Designing a minibinder against a LysR family regulator

A phenylalanine juts from a helix of the target, a LysR family transcriptional regulator from Pseudomonadota, with a tryptophan beside it and basic side chains nearby. The starting design, a 71-residue minibinder, meets this phenylalanine with all three of its helices.

Target sequence: MTKSPPERPLGLQLRVLLPDPPGGPPAMGPGKAELLEGIRDTGSIAAAGRRMGMSYKRAWFLVEAMNGTFRGALVEASKGGTGGGRAALTPLGATILAAYRRLEQLAAEAGAAELAVMREALAPEREGQPADATQTSQPKPAAS

Starting design: MRIFDFLTEARFKRRVRIFKRLKKEFGDFTLRDPRDMLEEAARSPYSDDIKEDYVYFFLAFLYYYFYNKKN

The two are predicted to dock like this:
Amino acid sequence: MTKSPPERPLGLQLRVLLPDPPGGPPAMGPGKAELLEGIRDTGSIAAAGRRMGMSYKRAWFLVEAMNGTFRGALVEASKGGTGGGRAALTPLGATILAAYRRLEQLAAEAGAAELAVMREALAPEREGQPADATQTSQPKPAAS
Amino acid sequence: MRIFDFLTEARFKRRVRIFKRLKKEFGDFTLRDPRDMLEEAARSPYSDDIKEDYVYFFLAFLYYYFYNKKN
């Protein structure tokens, strides 16, 4: 995905929830997946965070949270250097990311007809407002 | 109280480890830091899975801070 969000008029987000207790943050979701992809693509937590408008400290916190969610780390980081530290997905991290993106694809494919129903029913986000004059909240009976 | 009983057992232990690692990586970590992180996230176009993590972190930090400081 290289274009801005406006290319996705109807989105589907999945949250993989922890079994205990309900109400905590998800184990995985679209933002965490995007962060993992950024780390895989750039080799840097800081660079991945910047792609999302996120500071290094915030991205680092999310990495630590993800590394504590599963039985092993999803991201490994190396010592800093002149260009800063480097990071990469572990084999588990790559597996979890792939599994999450596959779940998204499967859900979107299996639910395509339902998403189409909702897309067809969207309010005038399409900007095809029927007529500027019809924005009236008081349509007269005859002219109505 | 009972809601926090469910939250305090496993989840606080994981969050305590994160607090300690953050302190080692970035230096002293005060009550302001998790609040600032949450406020920045609220202004950002992050997806909800990220924002919920910051909310939970802030709550867990408050609970850890007051429980461990009082004990």

Every structure and outcome here is a model's prediction, and none has been checked by experiment. Each mutant is made from the baseline, meaning the best design so far, and is compared with it. All changes are in the binder.

Problem 1. Binder E52, in helix 3, forms a salt bridge with target R15 and rests against target P25 and P26. What does E52Q do?

Solution. The score is essentially unmoved, and the baseline stays. Q52 keeps both proline contacts without the salt bridge, suggesting that this charge pair adds little.

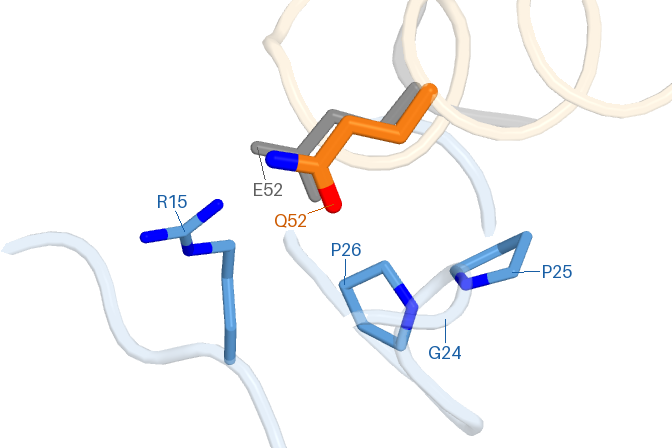
E52Q is shown with the old side chain in gray, the new one in orange, and target R15, G24, P25 and P26 in blue. The close-ups each come from a single predicted structure, whose polar contacts are dashed; the text counts only contacts that most of the models share.

Problem 2. Binder A41, in helix 2, has no steady target contact. D53, in helix 3, pairs with target K32 and touches P25 and L62. How do A41F and D53S fare together?

Solution. The mutant is far inferior by the score and is dropped. The model cannot place it reliably. Serine gives up the charge facing K32 and phenylalanine may crowd the binder's helices, so either could be responsible.

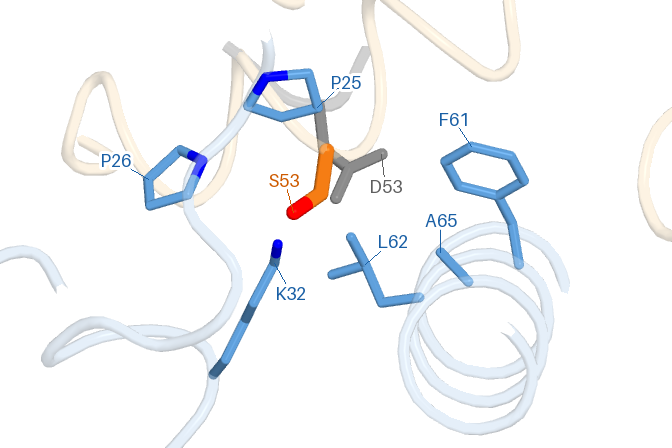
D53S is overlaid on the baseline's pose, near target P25, K32 and L62.

Problem 3. Binder R11, in helix 1, lies against target P21, while A41 lacks a steady partner. What follows from R11P with A41V?

Solution. The pair is predicted to destabilize the complex greatly and is discarded. No dependable arrangement emerges. Proline may disrupt helix 1, or position 41 may have no room for more than alanine.

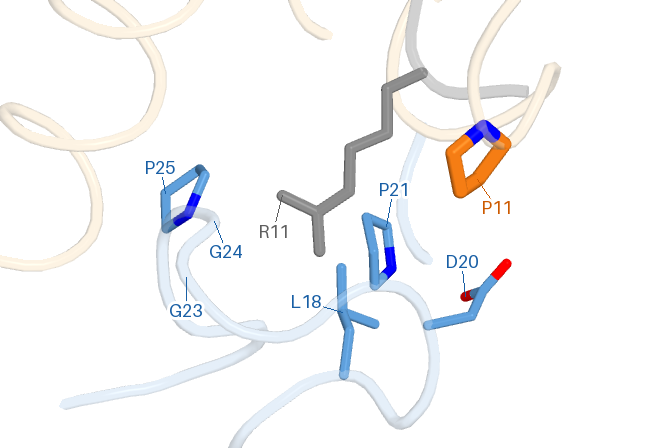
R11P is overlaid on the baseline's pose, near target L18, D20 and P21.

Problem 4. Binder T8 sits in a loop and makes no lasting contact with the target. Does T8S matter?

Solution. The two designs score about alike, so T8 remains. Serine finds no steady partner either, and the missing methyl group appears dispensable.

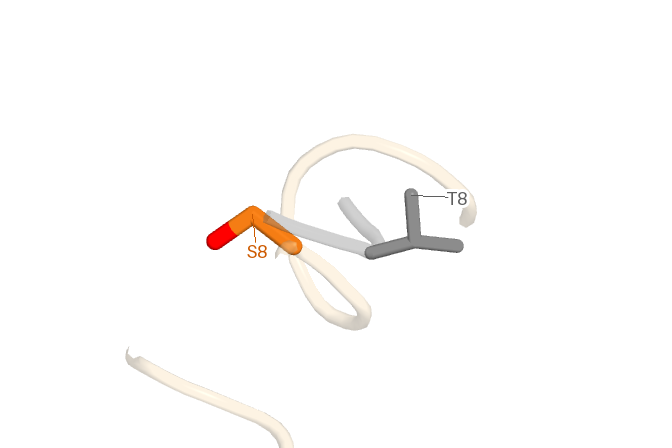
T8S is shown with no target residue close enough to draw.

Problem 5. Binder R11 touches target P21, and I50, in helix 3, nestles against target G31 and L62. What is the effect of R11Q with I50E?

Solution. By the score this mutant is far inferior, and it is set aside. Its placement is uncertain. Burying a carboxylate beside L62 is a plausible cause, though R11Q may contribute.

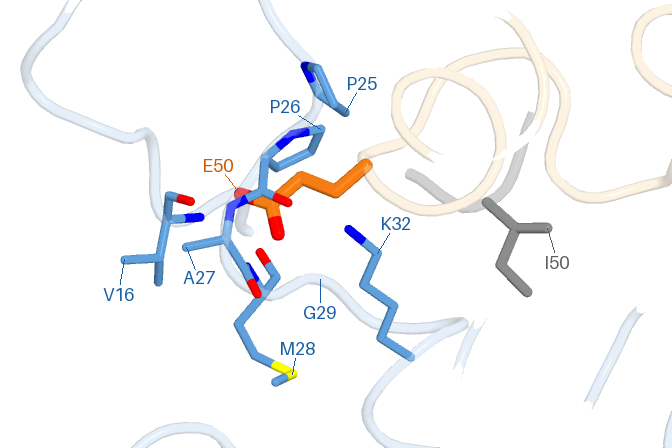
I50E is overlaid on the baseline's pose, with target P26, M28, G29 and K32.

Problem 6. Binder S47, in the loop before helix 3, hydrogen bonds to the backbone of target G31. How does S47N compare?

Solution. It is predicted to destabilize the complex, so serine stays. The model gives no trustworthy contacts for N47. Its longer amide probably fits poorly where a small hydroxyl reaches the target backbone.

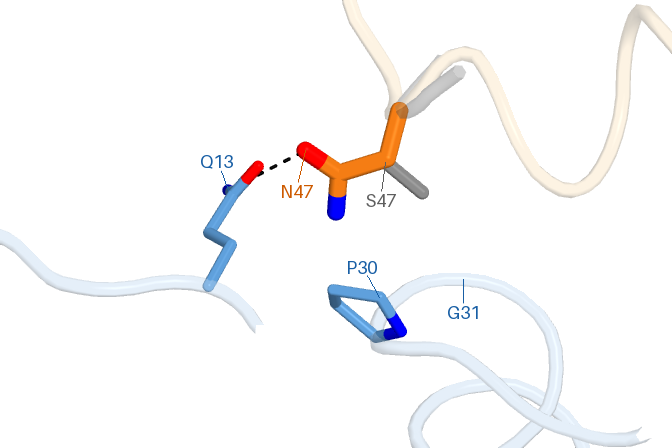
S47N appears beside target Q13, P30 and G31.

Problem 7. In the same loop, binder Y46 hydrogen bonds to the backbone of target G53 and leans on M54. What does Y46W do?

Solution. The mutant is superior by the score and becomes the baseline. W46 hydrogen bonds to the backbone of target M52 and covers G53, M54 and R58. The indole likely helps by offering a broader surface while still donating a hydrogen bond.

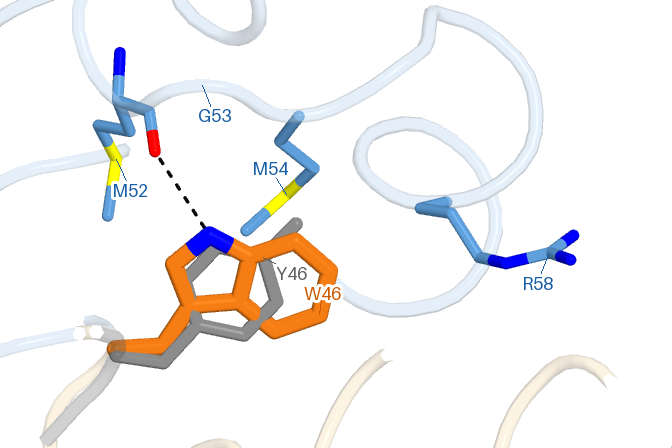
Y46W appears with target M52, G53, M54 and R58.

Problem 8. With W46 in place, binder E52 still pairs with target R15 and touches P25 and P26. What does E52Q do here?

Solution. Predicted stability hardly shifts, and E52 is retained. Q52 again loses only the salt bridge, which may be too exposed to water to matter much.

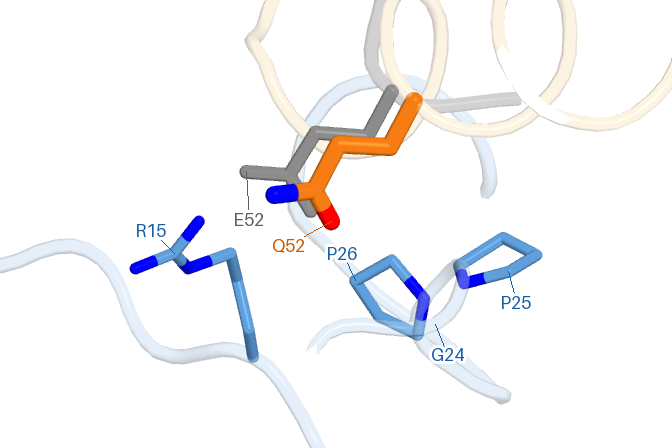
E52Q appears with target R15, P25 and P26.

Problem 9. Binder E40, in helix 2, lies along target R58 and pairs with its charge. I50 contacts target G31, M54 and L62. How do E40F and I50L fare?

Solution. Together they are predicted to destabilize the complex severely, and neither is kept. There is no reliable structure to inspect. Phenylalanine removes a polar partner for R58, while leucine's different branching may disturb a close fit.

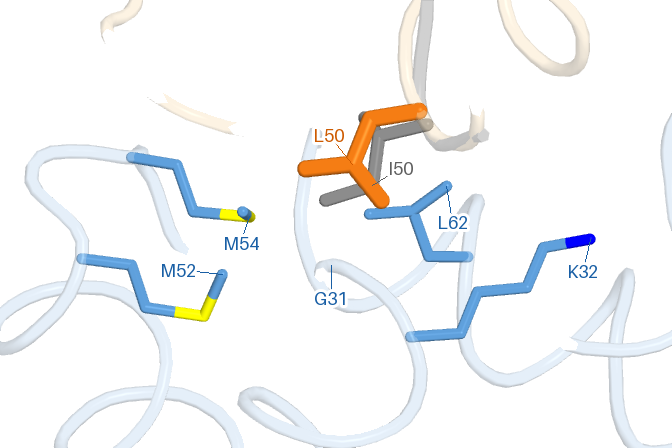
I50L is shown among target G31, K32, M54 and L62.

Problem 10. Binder E52 and D53 pair with target R15 and K32, respectively, and both touch P25. What comes of E52D with D53L?

Solution. The result is inferior by the score, leaving the baseline in place. D52 keeps its salt bridge but leaves the prolines, and L53 loses K32 while adding target A65. Binder Y56 gains target G23, binder F57 gains A65, and binder Y54 loses target L62. The added contacts apparently fail to offset these losses.

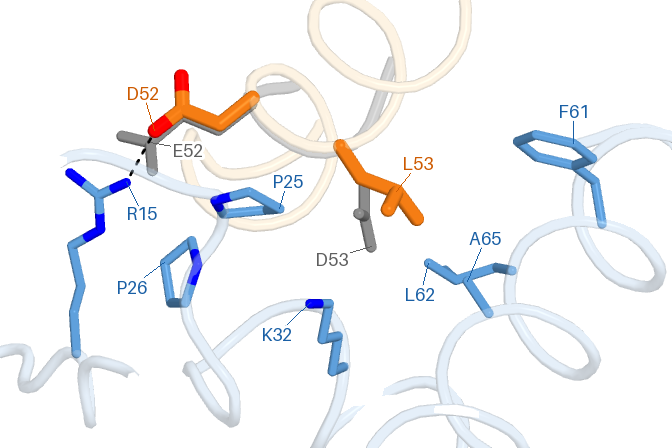
D53L and E52D appear with target R15, P25, K32, L62 and A65.

Problem 11. Binder L22, in helix 1, meets target W60 and F61. W46 bonds to the backbone of target M52 and covers G53, M54 and R58. What about L22I with W46L?

Solution. This mutant is far inferior by the score and goes no further. The model settles on no convincing placement. Leucine lacks the indole's breadth and hydrogen bond, a likely cost, although L22I could also hurt.

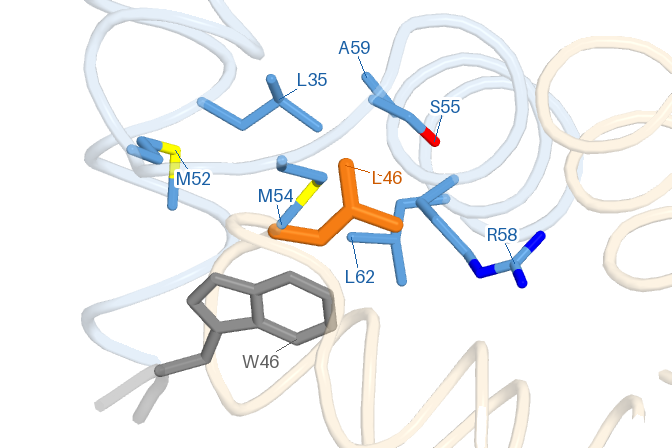
W46L is overlaid on the baseline's pose, near target M52, M54 and R58.

Problem 12. Binder R11 now only grazes target P21 and G24, while E40 forms its salt bridge with target R58. What do R11E and E40Q do?

Solution. The score stays about level, and the baseline stands. E11 brushes target P25, Q40 hydrogen bonds to R58, and binder W46 loses contact with R58. A neutral polar partner may be enough for this arginine, unless the two changes offset each other.

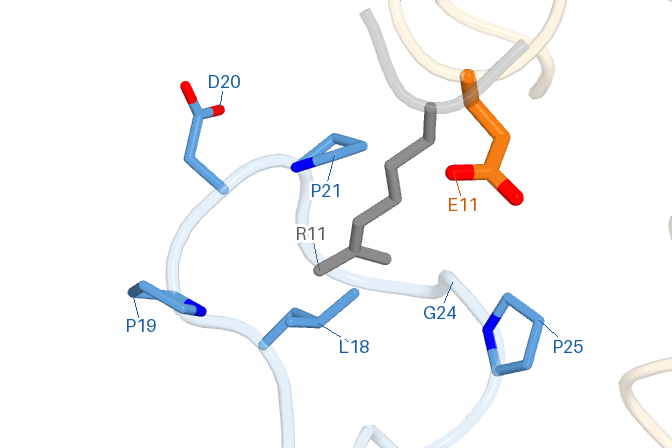
R11E appears near target D20, P21, G24 and P25.

Problem 13. Binder E25, in helix 1, rests on target W60, and M37, in helix 2, touches target R58 and F61. How do E25S and M37D fare?

Solution. They are predicted to destabilize the complex and are dropped. S25 only skims target W60 and E64, while D37 gains a salt bridge with R58 but loses F61. Binder I18 leaves F61 and E64, and binder F26 leaves target Y56. Lost aromatic packing probably outweighs the gains, which include binder L22 reaching E64 and binder Y56 bonding to target G23.

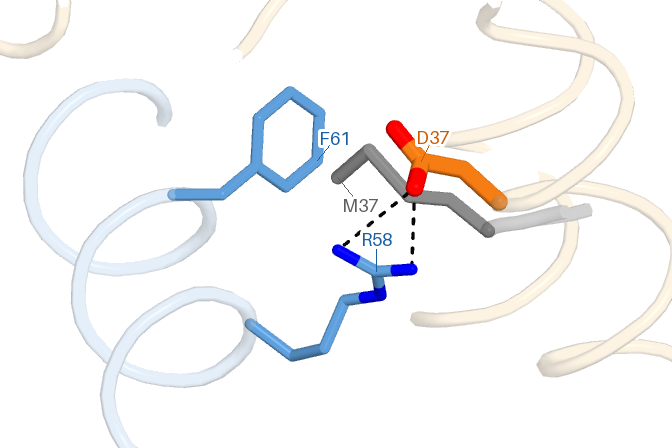
M37D is shown beside target R58 and F61.

Problem 14. Binder R21, in helix 1, forms a salt bridge with target E64, and I50 sits against target G31, M54 and L62. What follows from R21Y with I50L?

Solution. The mutant is inferior by the score and is not adopted. Y21 lies against target W60 and E64 without the charge pair, and L50 trades M54 for target K32. Either could explain the decline. Since I50L here still allows a defined complex, E40F probably contributes to the larger loss in Problem 9.

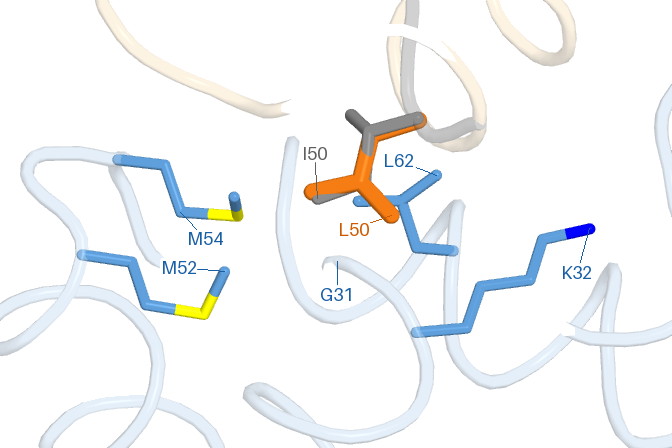
I50L appears with target G31, K32, M54 and L62.

Problem 15. Binder E40 pairs with target R58. D49, in helix 3, touches target P26 and G29 and hydrogen bonds to the backbone of G31 and K32. What do E40L and D49E do?

Solution. The model predicts that they greatly destabilize the complex, so the baseline holds. The new contacts cannot be assigned with confidence. An extra methylene may push the carboxylate past its backbone partners, and leucine cannot hydrogen bond to R58 through its side chain.

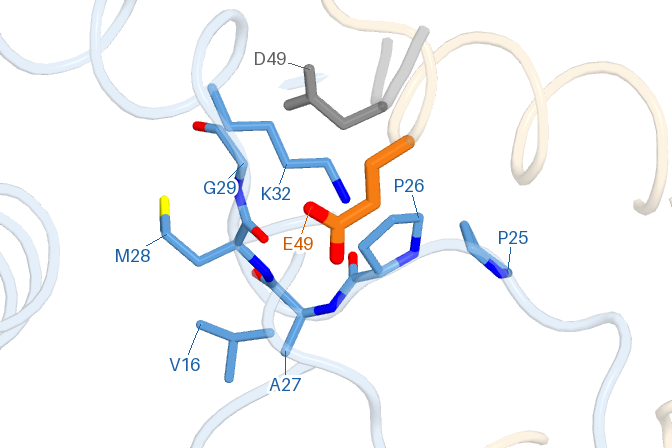
D49E is overlaid on the baseline's pose, near target P26, G29 and K32.

Problem 16. Binder L22 contacts target W60 and F61, while D53 pairs with target K32 and touches P25 and L62. How do L22Y and D53E fare?

Solution. They are predicted to stabilize the complex, and both enter the baseline. Y22 touches only W60. E53 keeps the aspartate's contacts and also lies along K32, while binder D49 adds packing against target G31 and E52 loses target P26. Greater reach with the same charge may help, but neither change can be credited alone.

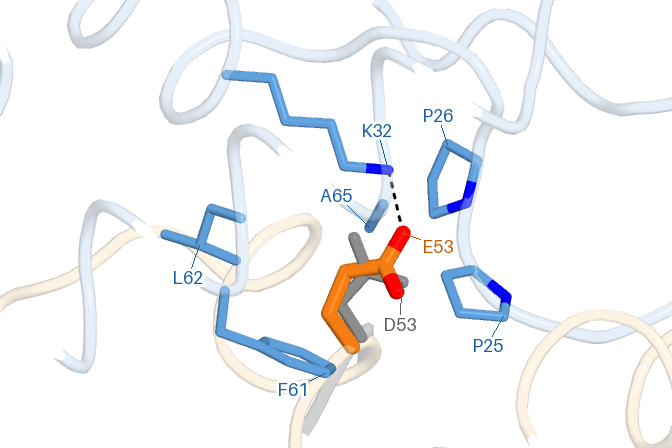
D53E is shown among target P25, K32, F61 and L62.

Problem 17. Binder E52 now pairs with target R15 and touches just one proline, P25. What does E52Q do in this setting?

Solution. It roughly ties with the baseline and is not carried forward. Q52 gives up the salt bridge and touches both P25 and P26, again suggesting that the charge is optional.

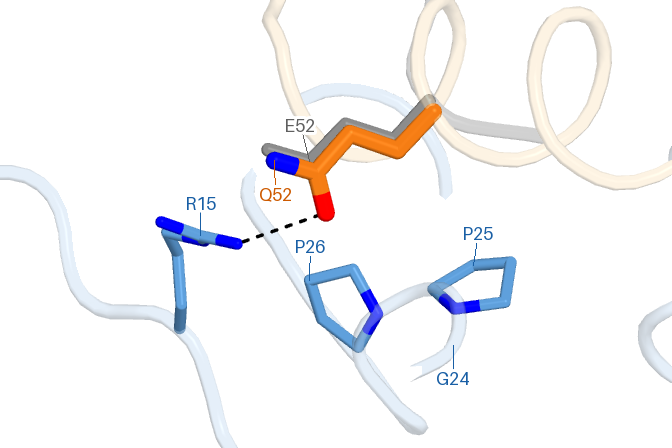
E52Q is drawn beside target R15, G24, P25 and P26.

Problem 18. In helix 1, the binder's own R15 just brushes target P25, and E25 rests on target W60. What comes of R15Y with E25R?

Solution. By the score the mutant is superior, and it becomes the baseline. Y15 lightly touches P25 and target F61, R25 keeps W60 and hydrogen bonds to target Y56, and binder E53 gains F61. Arginine's long reach is a plausible benefit, though its share cannot be separated from that of R15Y.

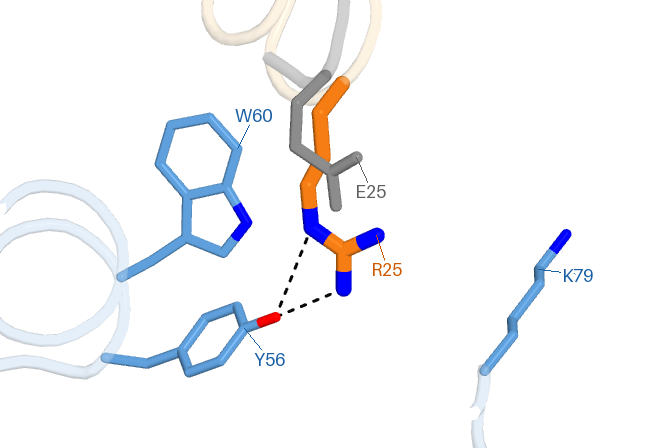
E25R appears with target Y56, W60 and K79.

Problem 19. Binder L7, in a loop, makes glancing contact with target P21. Does L7I matter?

Solution. Predicted stability is about the same, and L7 stays. I7 has no steady target contact, so the original touch seems to contribute little.

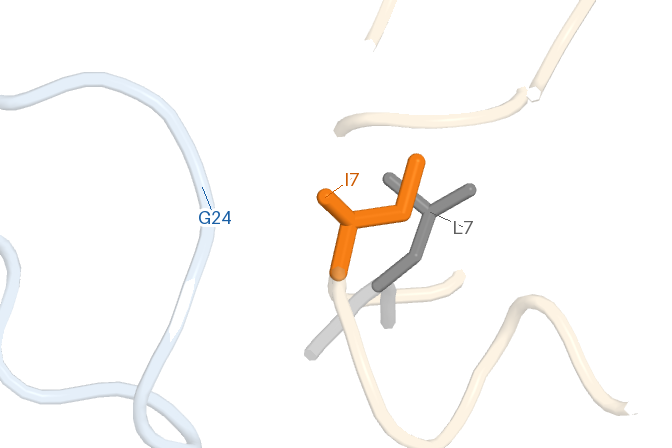
L7I is shown near target G24.

The best design is the mutant from Problem 18. It carries R15Y, L22Y, E25R, Y46W and D53E, is far superior to the start by the score, and has a confidently predicted interface.

Final design: MRIFDFLTEARFKRYVRIFKRYKKRFGDFTLRDPRDMLEEAARSPWSDDIKEEYVYFFLAFLYYYFYNKKN

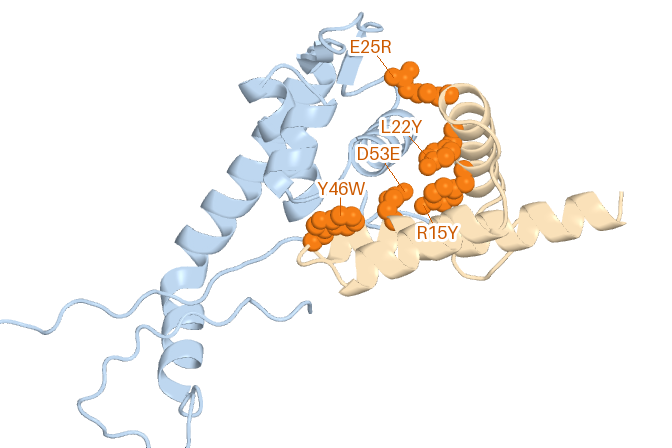
The whole final complex shows the target in pale blue and the binder in pale orange, with side chains that differ from the start as orange spheres.

The predictions favor a binder that covers the target's aromatic helix. Binder I18, Y54 and F57 surround target F61, while binder R21, Y22, R25 and F26 meet target W60, the two arginines also reaching target E64 and Y56. In the binder's loop, single changes support tryptophan over tyrosine at 46 and serine over asparagine at 47.

Paired changes give more tentative guidance. They favor aspartate at 49 for the backbone of target G31 and K32, isoleucine at 50 against target L62, an acid at 53 for K32, and methionine at 37 with glutamate or glutamine at 40 beside target R58. Binder positions 7, 8 and 52 tolerate the conservative changes tried. The mutants that fare poorly suggest avoiding a charge at 50, loss of the acid at 53, loss of the ring at 46, hydrophobic residues at 40, added bulk at 41, proline in helix 1, and short polar side chains where longer ones cover the target's aromatic rings.